The target is an HPr-rel-A system PqqD family protein from Sulfuricella.

Target sequence: MRLNQKWQVAAENELLYHSWGDEFVVYNGATGDTHLLGLAAAQVLLKLQQAPADTVSLAEWIAPLQQIEPDDEFVFFIEQILTDFDSLGIIEHTQL

Starting nanobody, numbered sequentially along its chain: EVQLVESGGGLVQAGGSLRLSCVASGIIIEDEFIAWYRQPPGNERDWVATIFQDQINYADSVKGRFTVSRDNAKNTLYLQMNSLEPEDTATYYCWDPLTPIWGQGTLVTVSS

Here is the predicted structure of the unmutated complex.
């Protein structure tokens, strides 16, 4: 049975946030890396700090904030953001 | 619906102090990422400070002079501005990226 896989901020990360113009800077205390994020990527990460979520739920939540429809193209856009965060070790799948 | 409403601006002499307020409704400010921005006349908005959970960060230009705090009982964020300089003249905004509506702001004018 396929469960909706949820993402969460990886437990070992210590993320420090601040805004910079219309972008965000995130420092990862665990890795020493600094990441420059656009608004949508920042919204994804801030939402995951509040609670774990799957790709479709994130797309449906964020699309209204961007005044767009959560169509397949937007879901794919959110998936790319999540894939990038996963490759950087910032997020992980939750344990079921 | 979510609102963040800024107040406390005014005219002050250089070297003076002001405290700005950001009153929230529709969200609980305690756990939210909230930023202070300012927009000097005729210029772009500049980041001033952020608060998120236990972390508070400041722009270099205000570090040591400005202090962010919150009163969770009043659902209000404060920006204490000390040692004000004419370059601090701006309209000040608070902002939550998860709203992401900007308010009307509160004008601070620092005269020399």
């Amino acid at each position: 049975m396929r469960l909706n896989q949820k993402w969460q901020v990886a437990a070992e990360n210590e993320l420090l946030y601040h805004s910079w113009g219309d972008e965000f800077v995130v420092y990862n205390g665990a890795t020493g890396d600094t990441h420059l994020l656009g608004l949508a990527a920042a919204q994804v990460l801030l939402k995951l700090q509040q609670a774990p979520a799957d790709t479709v739920s994130l797309a449906e939540w964020i699309a209204p904030l961007q005044q767009i429809e959560p169509d397949d193209e937007f879901v794919f856009f959110i998936e790319q953001i999540l894939t990038d965060f996963d490759s950087l070790g910032i997020i992980e799948h939750t344990q079921l | 619906e979510v609102q963040l409403v800024e107040s406390g601006g005014g005219l002050v002499q250089a070297g003076g102090s002001l405290r700005l307020s950001c009153v929230a409704s529709g969200i609980i400010i305690e756990d939210e990422f909230i930023a202070w921005y300012r927009q000097p006349p005729g210029n772009e908005r500049d980041w001033v400070a952020t608060i998120f959970q236990d972390q508070i960060n400041y722009a270099d230009s205000v570090k040591g002079r400005f202090t962010v705090s919150r009163d969770n009982a009043k659902n209000t964020l404060y920006l204490q501005m000390n040692s004000l300089e004419p370059e601090d003249t701006a309209t000040y905004y608070c902002w939550d990226p998860l709203t992401p509506i900007w308010g009307q702001g509160t004008l601070v004018t620092v005269s020399s």

All structures and binding effects here were computed, and none was tested at the bench.

The first candidate gave the nanobody glutamate in place of Gln55, asparagine in place of Leu98 and arginine in place of Pro100. Gln55, in CDR2, had hydrogen-bonded to the target's backbone at Leu15 and Tyr17. In CDR3, Leu98 had rested on the target's Gln43, Leu46 and Trp61, and Pro100 on its Leu65. The set was expected to hurt badly. No reliable pose emerged, perhaps because polar groups now faced a largely greasy surface.

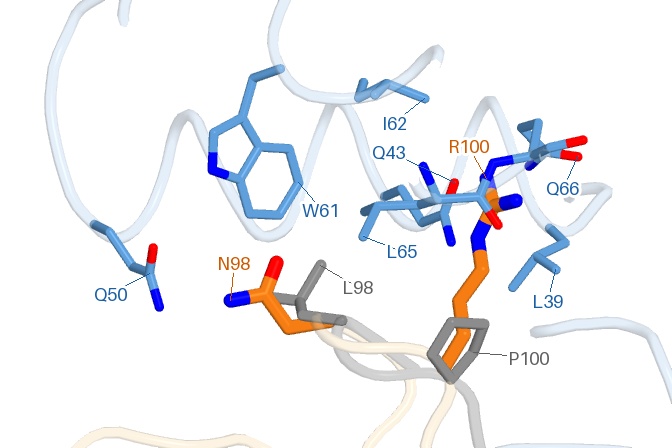
Asparagine in place of Leu98 and arginine in place of Pro100, overlaid on the earlier pose near target Gln43, Trp61 and Leu65, with old side chains gray, new ones orange and the target blue. Here and below, any dashes link polar atoms that lie close in one sampled model; the text counts only contacts that most of the models share.

Next came proline in place of Phe33 and serine in place of both Thr50 and Gln55. Phe33, in CDR1, had covered the target's Tyr17, His18, Phe24 and Leu46, while Thr50 touched its His18. These mutations were expected to hurt. The pose was uncertain, and the smaller side chains may have left too little contact.

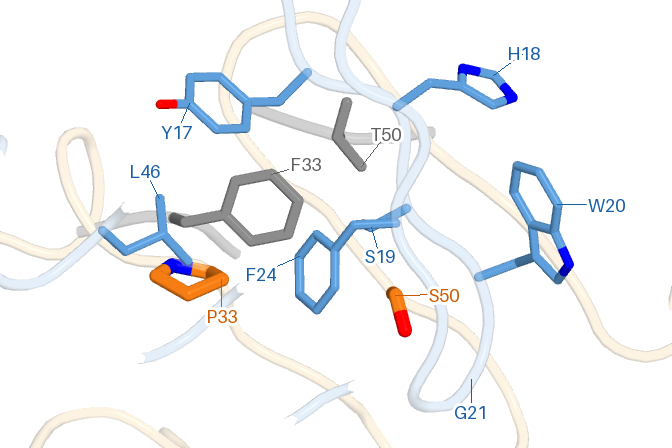
Proline in place of Phe33 and serine in place of Thr50, near target His18 and Phe24.

Another candidate carried leucine in place of Phe33, isoleucine in place of Pro97 and leucine in place of Thr99. Pro97 had met the target's Phe24, with a backbone hydrogen bond to its Gln43; Thr99 only grazed its Leu65. The combination was expected to help greatly and became the current lead. Ile97 kept that bond and packed against the target's Phe24, Leu39, Gln43 and Leu46, while Leu33 retained only Phe24 and Leu99 stayed peripheral. Fuller filling of this hydrophobic patch probably outweighed the backbone bonds that the binder's Tyr37 and Gln55 lost to the target's Gly21 and Tyr17.

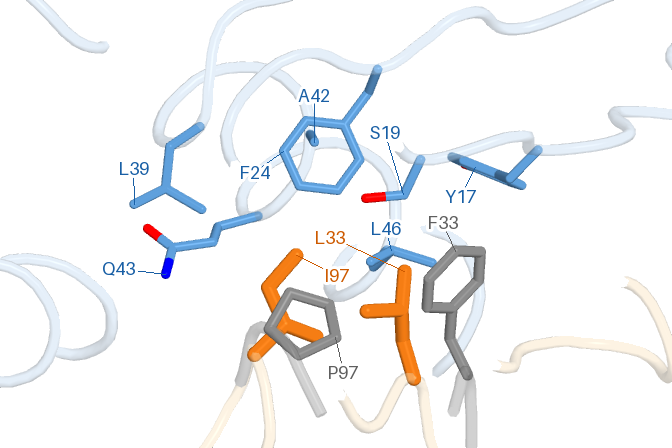
Isoleucine in place of Pro97 and leucine in place of Phe33, near target Phe24, Leu39 and Leu46.

Threonine in place of Ile97, on that patch, was paired with isoleucine in place of the peripheral Leu99. The pair was expected to hurt. Thr97 kept the backbone bond but packed only against the target's Phe24, and Ile99 remained marginal, so lost hydrophobic contact at 97 was the likelier cause.

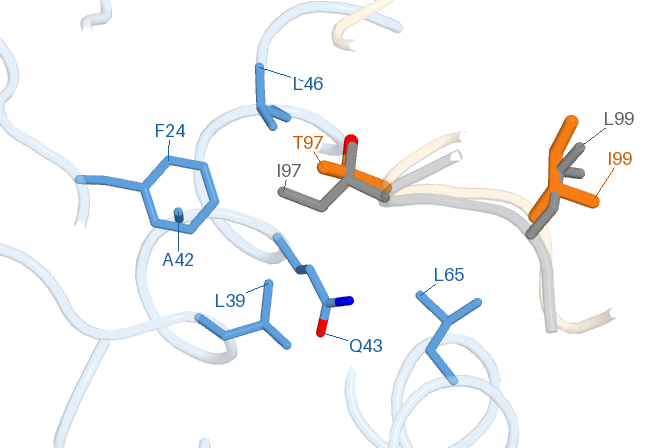
Threonine in place of Ile97 and isoleucine in place of Leu99, near target Phe24 and Leu65.

Proline in place of Leu33, which touched the target's Phe24, came with phenylalanine in place of both Tyr58 and Leu99, which merely brushed its Trp20 and Leu65. This was expected to hurt severely. The complex could not be modelled with confidence; proline may have distorted the backbone around 33.

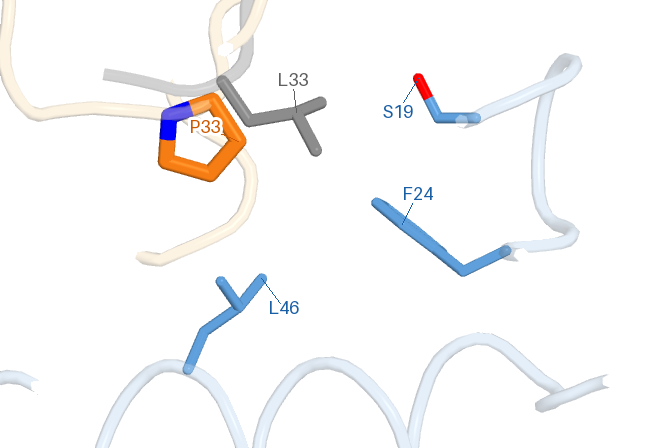
Proline in place of Leu33, near target Ser19, Phe24 and Leu46.

In CDR2, serine in place of Thr50 accompanied tryptophan in place of Phe52. In the current lead, Thr50 lay against the target's Ser19, and Phe52 against its Tyr17 and Leu46. Expected to help, this candidate became the current lead. Ser50 hydrogen-bonded to the target's Ser19, Trp52 spread along its Leu15, Leu16 and Tyr17, and Leu33 gained contact with its Ser19 and Leu46. Either the new bond or the broader ring could explain the gain.

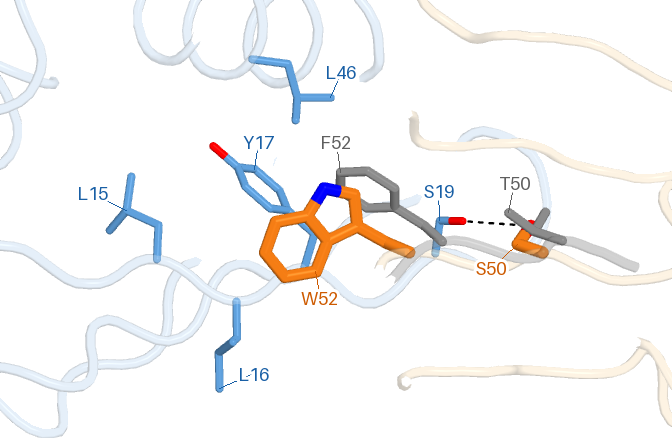
Tryptophan in place of Phe52 and serine in place of Thr50, near target Leu16, Tyr17 and Ser19.

Threonine in place of Ser50 and phenylalanine in place of Trp52 reversed those mutations, alongside phenylalanine in place of Ile97, which sat between the target's Phe24 and the helix bearing its Leu46. The trio was expected to hurt greatly, and no dependable pose was found. Since Thr50 and Phe52 had been tolerated before, crowding by the ring at 97 seemed likely.

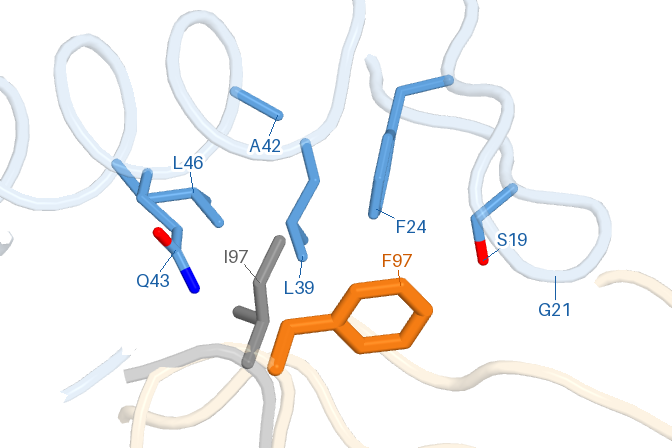
Phenylalanine in place of Ile97, near target Phe24, Ala42 and Leu46.

The next candidate had valine in place of Asn57, aspartate in place of Leu98 and phenylalanine in place of the marginal Leu99. Asn57 had hydrogen-bonded to the target's His18, and Leu98 still lay on its Gln43, Leu46 and Trp61. The mutations were expected to hurt substantially. The pose was unreliable; valine cannot make that side-chain bond, and aspartate is costly to bury.

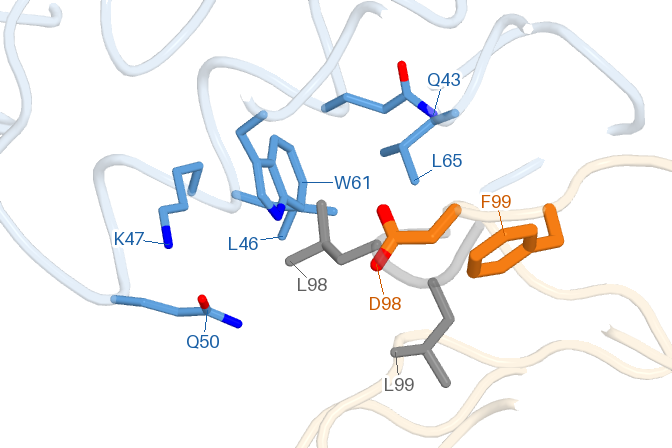
Aspartate in place of Leu98 and phenylalanine in place of Leu99, near target Leu46 and Leu65.

Threonine in place of Leu33, serine in place of Ile97 and phenylalanine in place of Leu98 changed residues that all touched the target's Leu46. Together they were expected to hurt heavily. No convincing pose resulted, plausibly because small hydroxyl side chains covered the hydrophobic patch poorly.

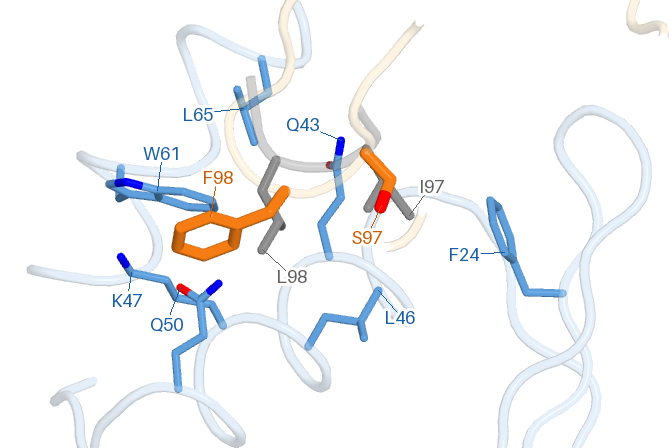
Phenylalanine in place of Leu98 and serine in place of Ile97, overlaid on the earlier pose near target Phe24 and Leu46.

Valine in place of Ile97, methionine in place of Leu98 and arginine in place of Pro100 altered the CDR3 stretch spanning the target's Phe24, Leu46 and Leu65. This was expected to hurt badly. With the pose in doubt, the cause was unclear, though arginine both added charge and removed proline's rigidity.

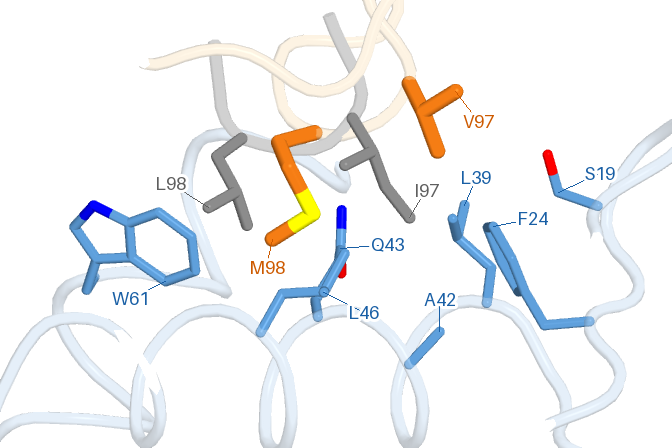
Methionine in place of Leu98 and valine in place of Ile97, near target Phe24, Leu46 and Trp61.

Threonine in place of Ile28 and methionine in place of Ile34, both CDR1 positions without steady target contact, joined leucine in place of Gln55, which by then hydrogen-bonded to the target's His18. The set was expected to help and became the current lead. Leu55 leaned on the target's His18 without the bond, and the other two stayed off the interface. The contacts did not explain the gain.

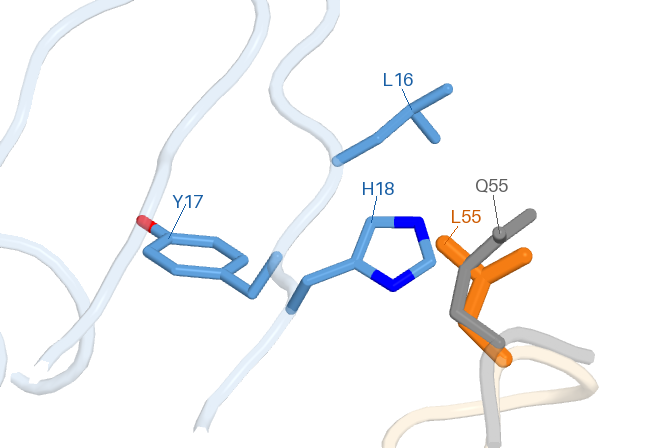
Leucine in place of Gln55, near target Leu16, Tyr17 and His18.

Aspartate in place of Ser50, the partner of the target's Ser19, came with glutamate in place of Leu98, now resting on its Gln43, Leu46 and Lys47. The pair was expected to hurt severely. No trustworthy pose appeared, suggesting that the nearby lysine did not offset the cost of burying acids.

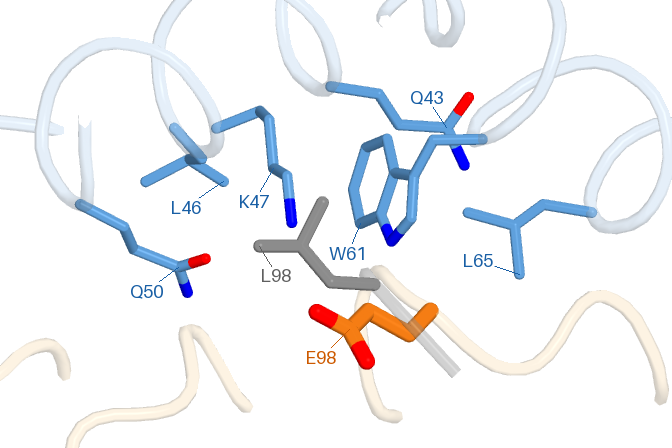
Glutamate in place of Leu98, near target Gln43, Leu46 and Lys47.

Isoleucine in place of Leu55 and tyrosine in place of Asn57 changed the neighbors of the target's His18, while isoleucine in place of Leu98 changed a contact with its helix. This candidate was expected to hurt greatly. Ile55 lost steady contact, Tyr57 touched the target's His18 without a hydrogen bond, and Ile98 reached only its Trp61. Side-chain shape apparently mattered as well as hydrophobicity.

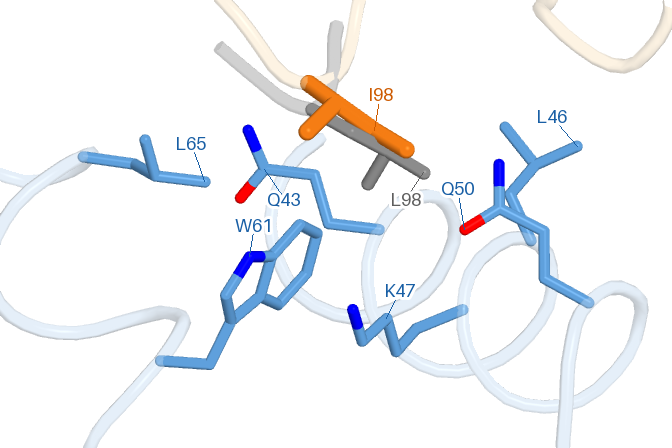
Isoleucine in place of Leu98, near target Leu46, Lys47 and Trp61.

Alanine in place of Ser50 and tryptophan in place of Leu55 followed, at the contacts with the target's Ser19 and His18. They were expected to hurt substantially. Both contacts survived, and Asn57 gained a bond to the target's Ser19 backbone, but Ser50's hydrogen bond was gone. That loss, or the bulk of Trp55, may have been responsible.

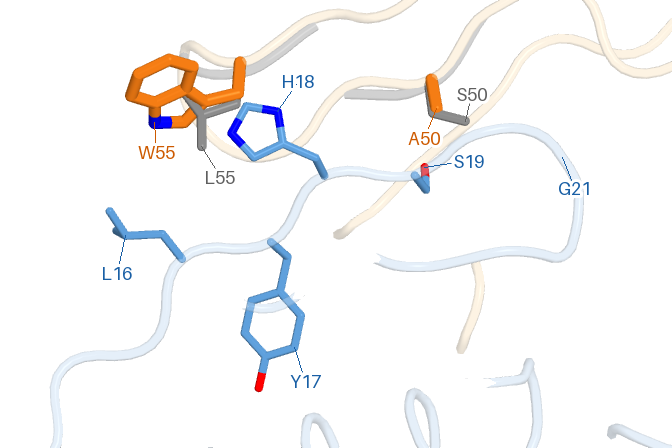
Tryptophan in place of Leu55 and alanine in place of Ser50, near target His18 and Ser19.

Another candidate combined phenylalanine in place of Trp52, serine in place of Leu55 and tyrosine in place of Trp95. The old residues had touched the target's Leu16 and Tyr17, its His18 and its Leu39, respectively. This was expected to hurt badly. The pose was uncertain, perhaps because every replacement offered less nonpolar surface.

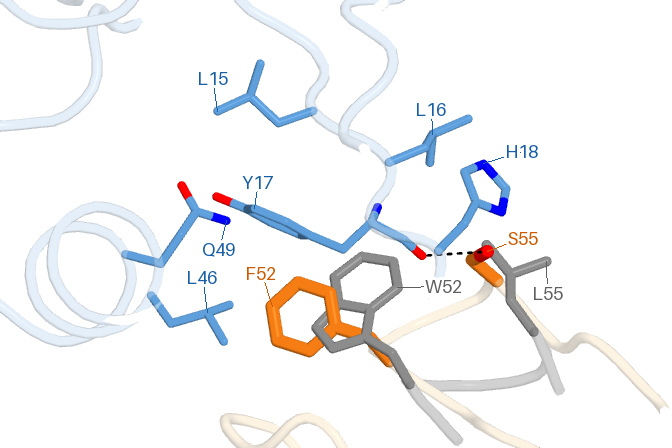
Phenylalanine in place of Trp52 and serine in place of Leu55, near target Tyr17 and His18.

Tyrosine in place of Leu33, lysine in place of Ser50 and arginine in place of Leu98 affected contacts with the target's Phe24, Ser19 and Leu46, respectively. The set was expected to hurt heavily. It yielded no credible pose, and long, charged side chains may have had little room there.

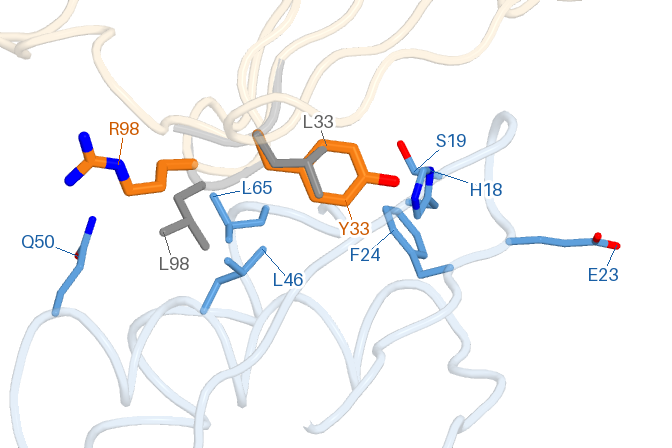
Tyrosine in place of Leu33 and arginine in place of Leu98, overlaid on the earlier pose near target Phe24 and Leu46.

Lysine in place of Leu33 and tyrosine in place of Leu98, both neighbors of the target's Leu46, came with valine in place of the outlying Leu99. These mutations were expected to hurt severely. No reliable pose was obtained; a charge beside the target's Phe24 was one plausible cause.

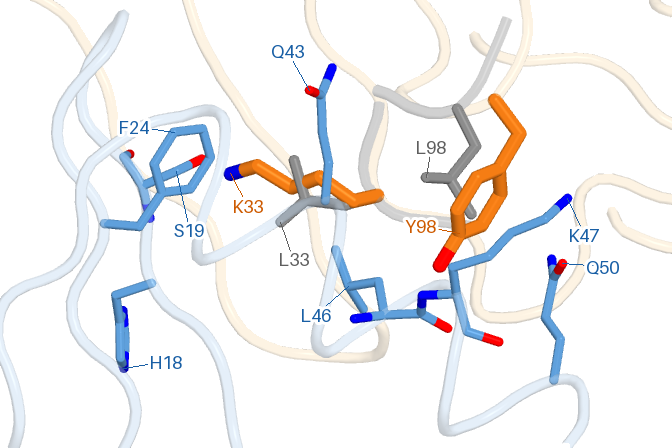
Tyrosine in place of Leu98 and lysine in place of Leu33, overlaid on the earlier pose near target Phe24 and Leu46.

Histidine in place of both Trp52 and Asn57, along the target's strand from Leu16 to Trp20, accompanied leucine in place of Ile97 on the hydrophobic patch. The candidate was expected to make little difference, and the current lead stayed. His52 touched only the target's Tyr17, but His57 hydrogen-bonded to its His18 and Trp20. Leu97 kept the backbone bond and traded the target's Leu39 for Ala42. Gains and losses may have cancelled.

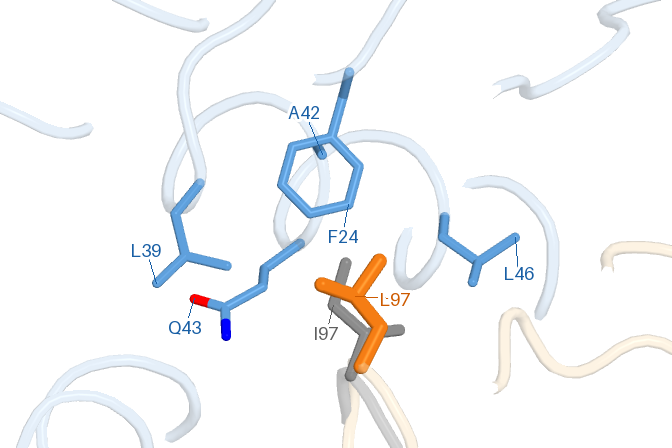
Leucine in place of Ile97, near target Phe24, Ala42 and Leu46.

Phenylalanine in place of Leu33, leucine in place of Trp52 and threonine in place of Asn57 changed contacts with the target's Phe24, Tyr17 and His18, respectively. This was expected to hurt greatly, and the pose was doubtful. Phe33 had fitted the starting design but may have crowded Ile97, or the CDR2 mutations may have loosened the strand contacts.

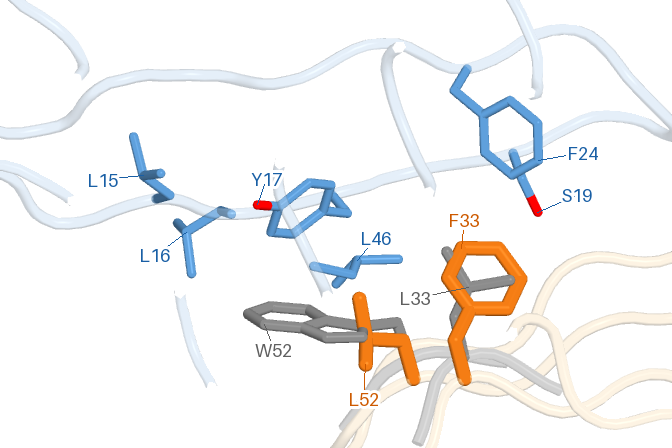
Phenylalanine in place of Leu33 and leucine in place of Trp52, near target Tyr17 and Phe24.

The best design was the eleventh candidate, carrying Thr28, Leu33, Met34, Ser50, Trp52, Leu55, Ile97 and Leu99. It had a confidently modelled interface and was predicted to bind far better than the start.

Final sequence: EVQLVESGGGLVQAGGSLRLSCVASGITIEDELMAWYRQPPGNERDWVASIWQDLINYADSVKGRFTVSRDNAKNTLYLQMNSLEPEDTATYYCWDILLPIWGQGTLVTVSS

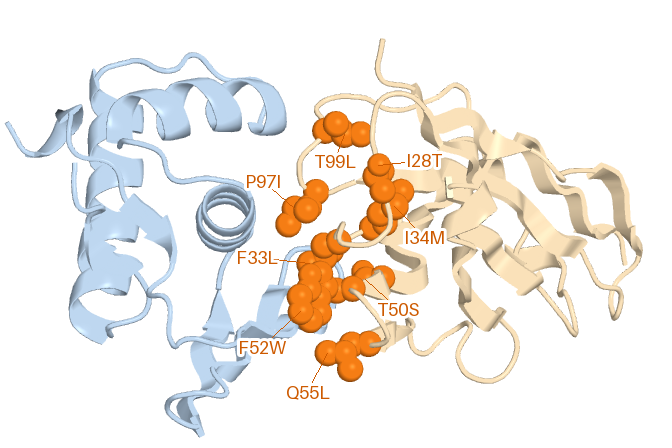
The final complex, with the target pale blue, the binder pale orange and mutated side chains as orange spheres.

The predictions favored a binder covering two adjoining surfaces. On the target's patch around Phe24, Leu39, Gln43 and Leu46, they favored medium aliphatic side chains: leucine at binder position 33, leucine at 98, and isoleucine or possibly leucine at 97, its backbone bonded to the target's Gln43. The binder's Trp95 and Pro100 flanked these. Along the target's Leu16 to Gly21, they favored tryptophan at 52, leucine at 55, a small hydroxyl at 50 and a hydrogen-bonding asparagine or possibly histidine at 57, supported by framework Trp47.

They disfavored charges at binder positions 33, 50, 98 and 100, proline at 33, and small polar or aromatic residues at 97. Every candidate that replaced Leu98 was expected to hurt greatly. No mutation was tried alone, however, so these preferences remain inferences from combinations.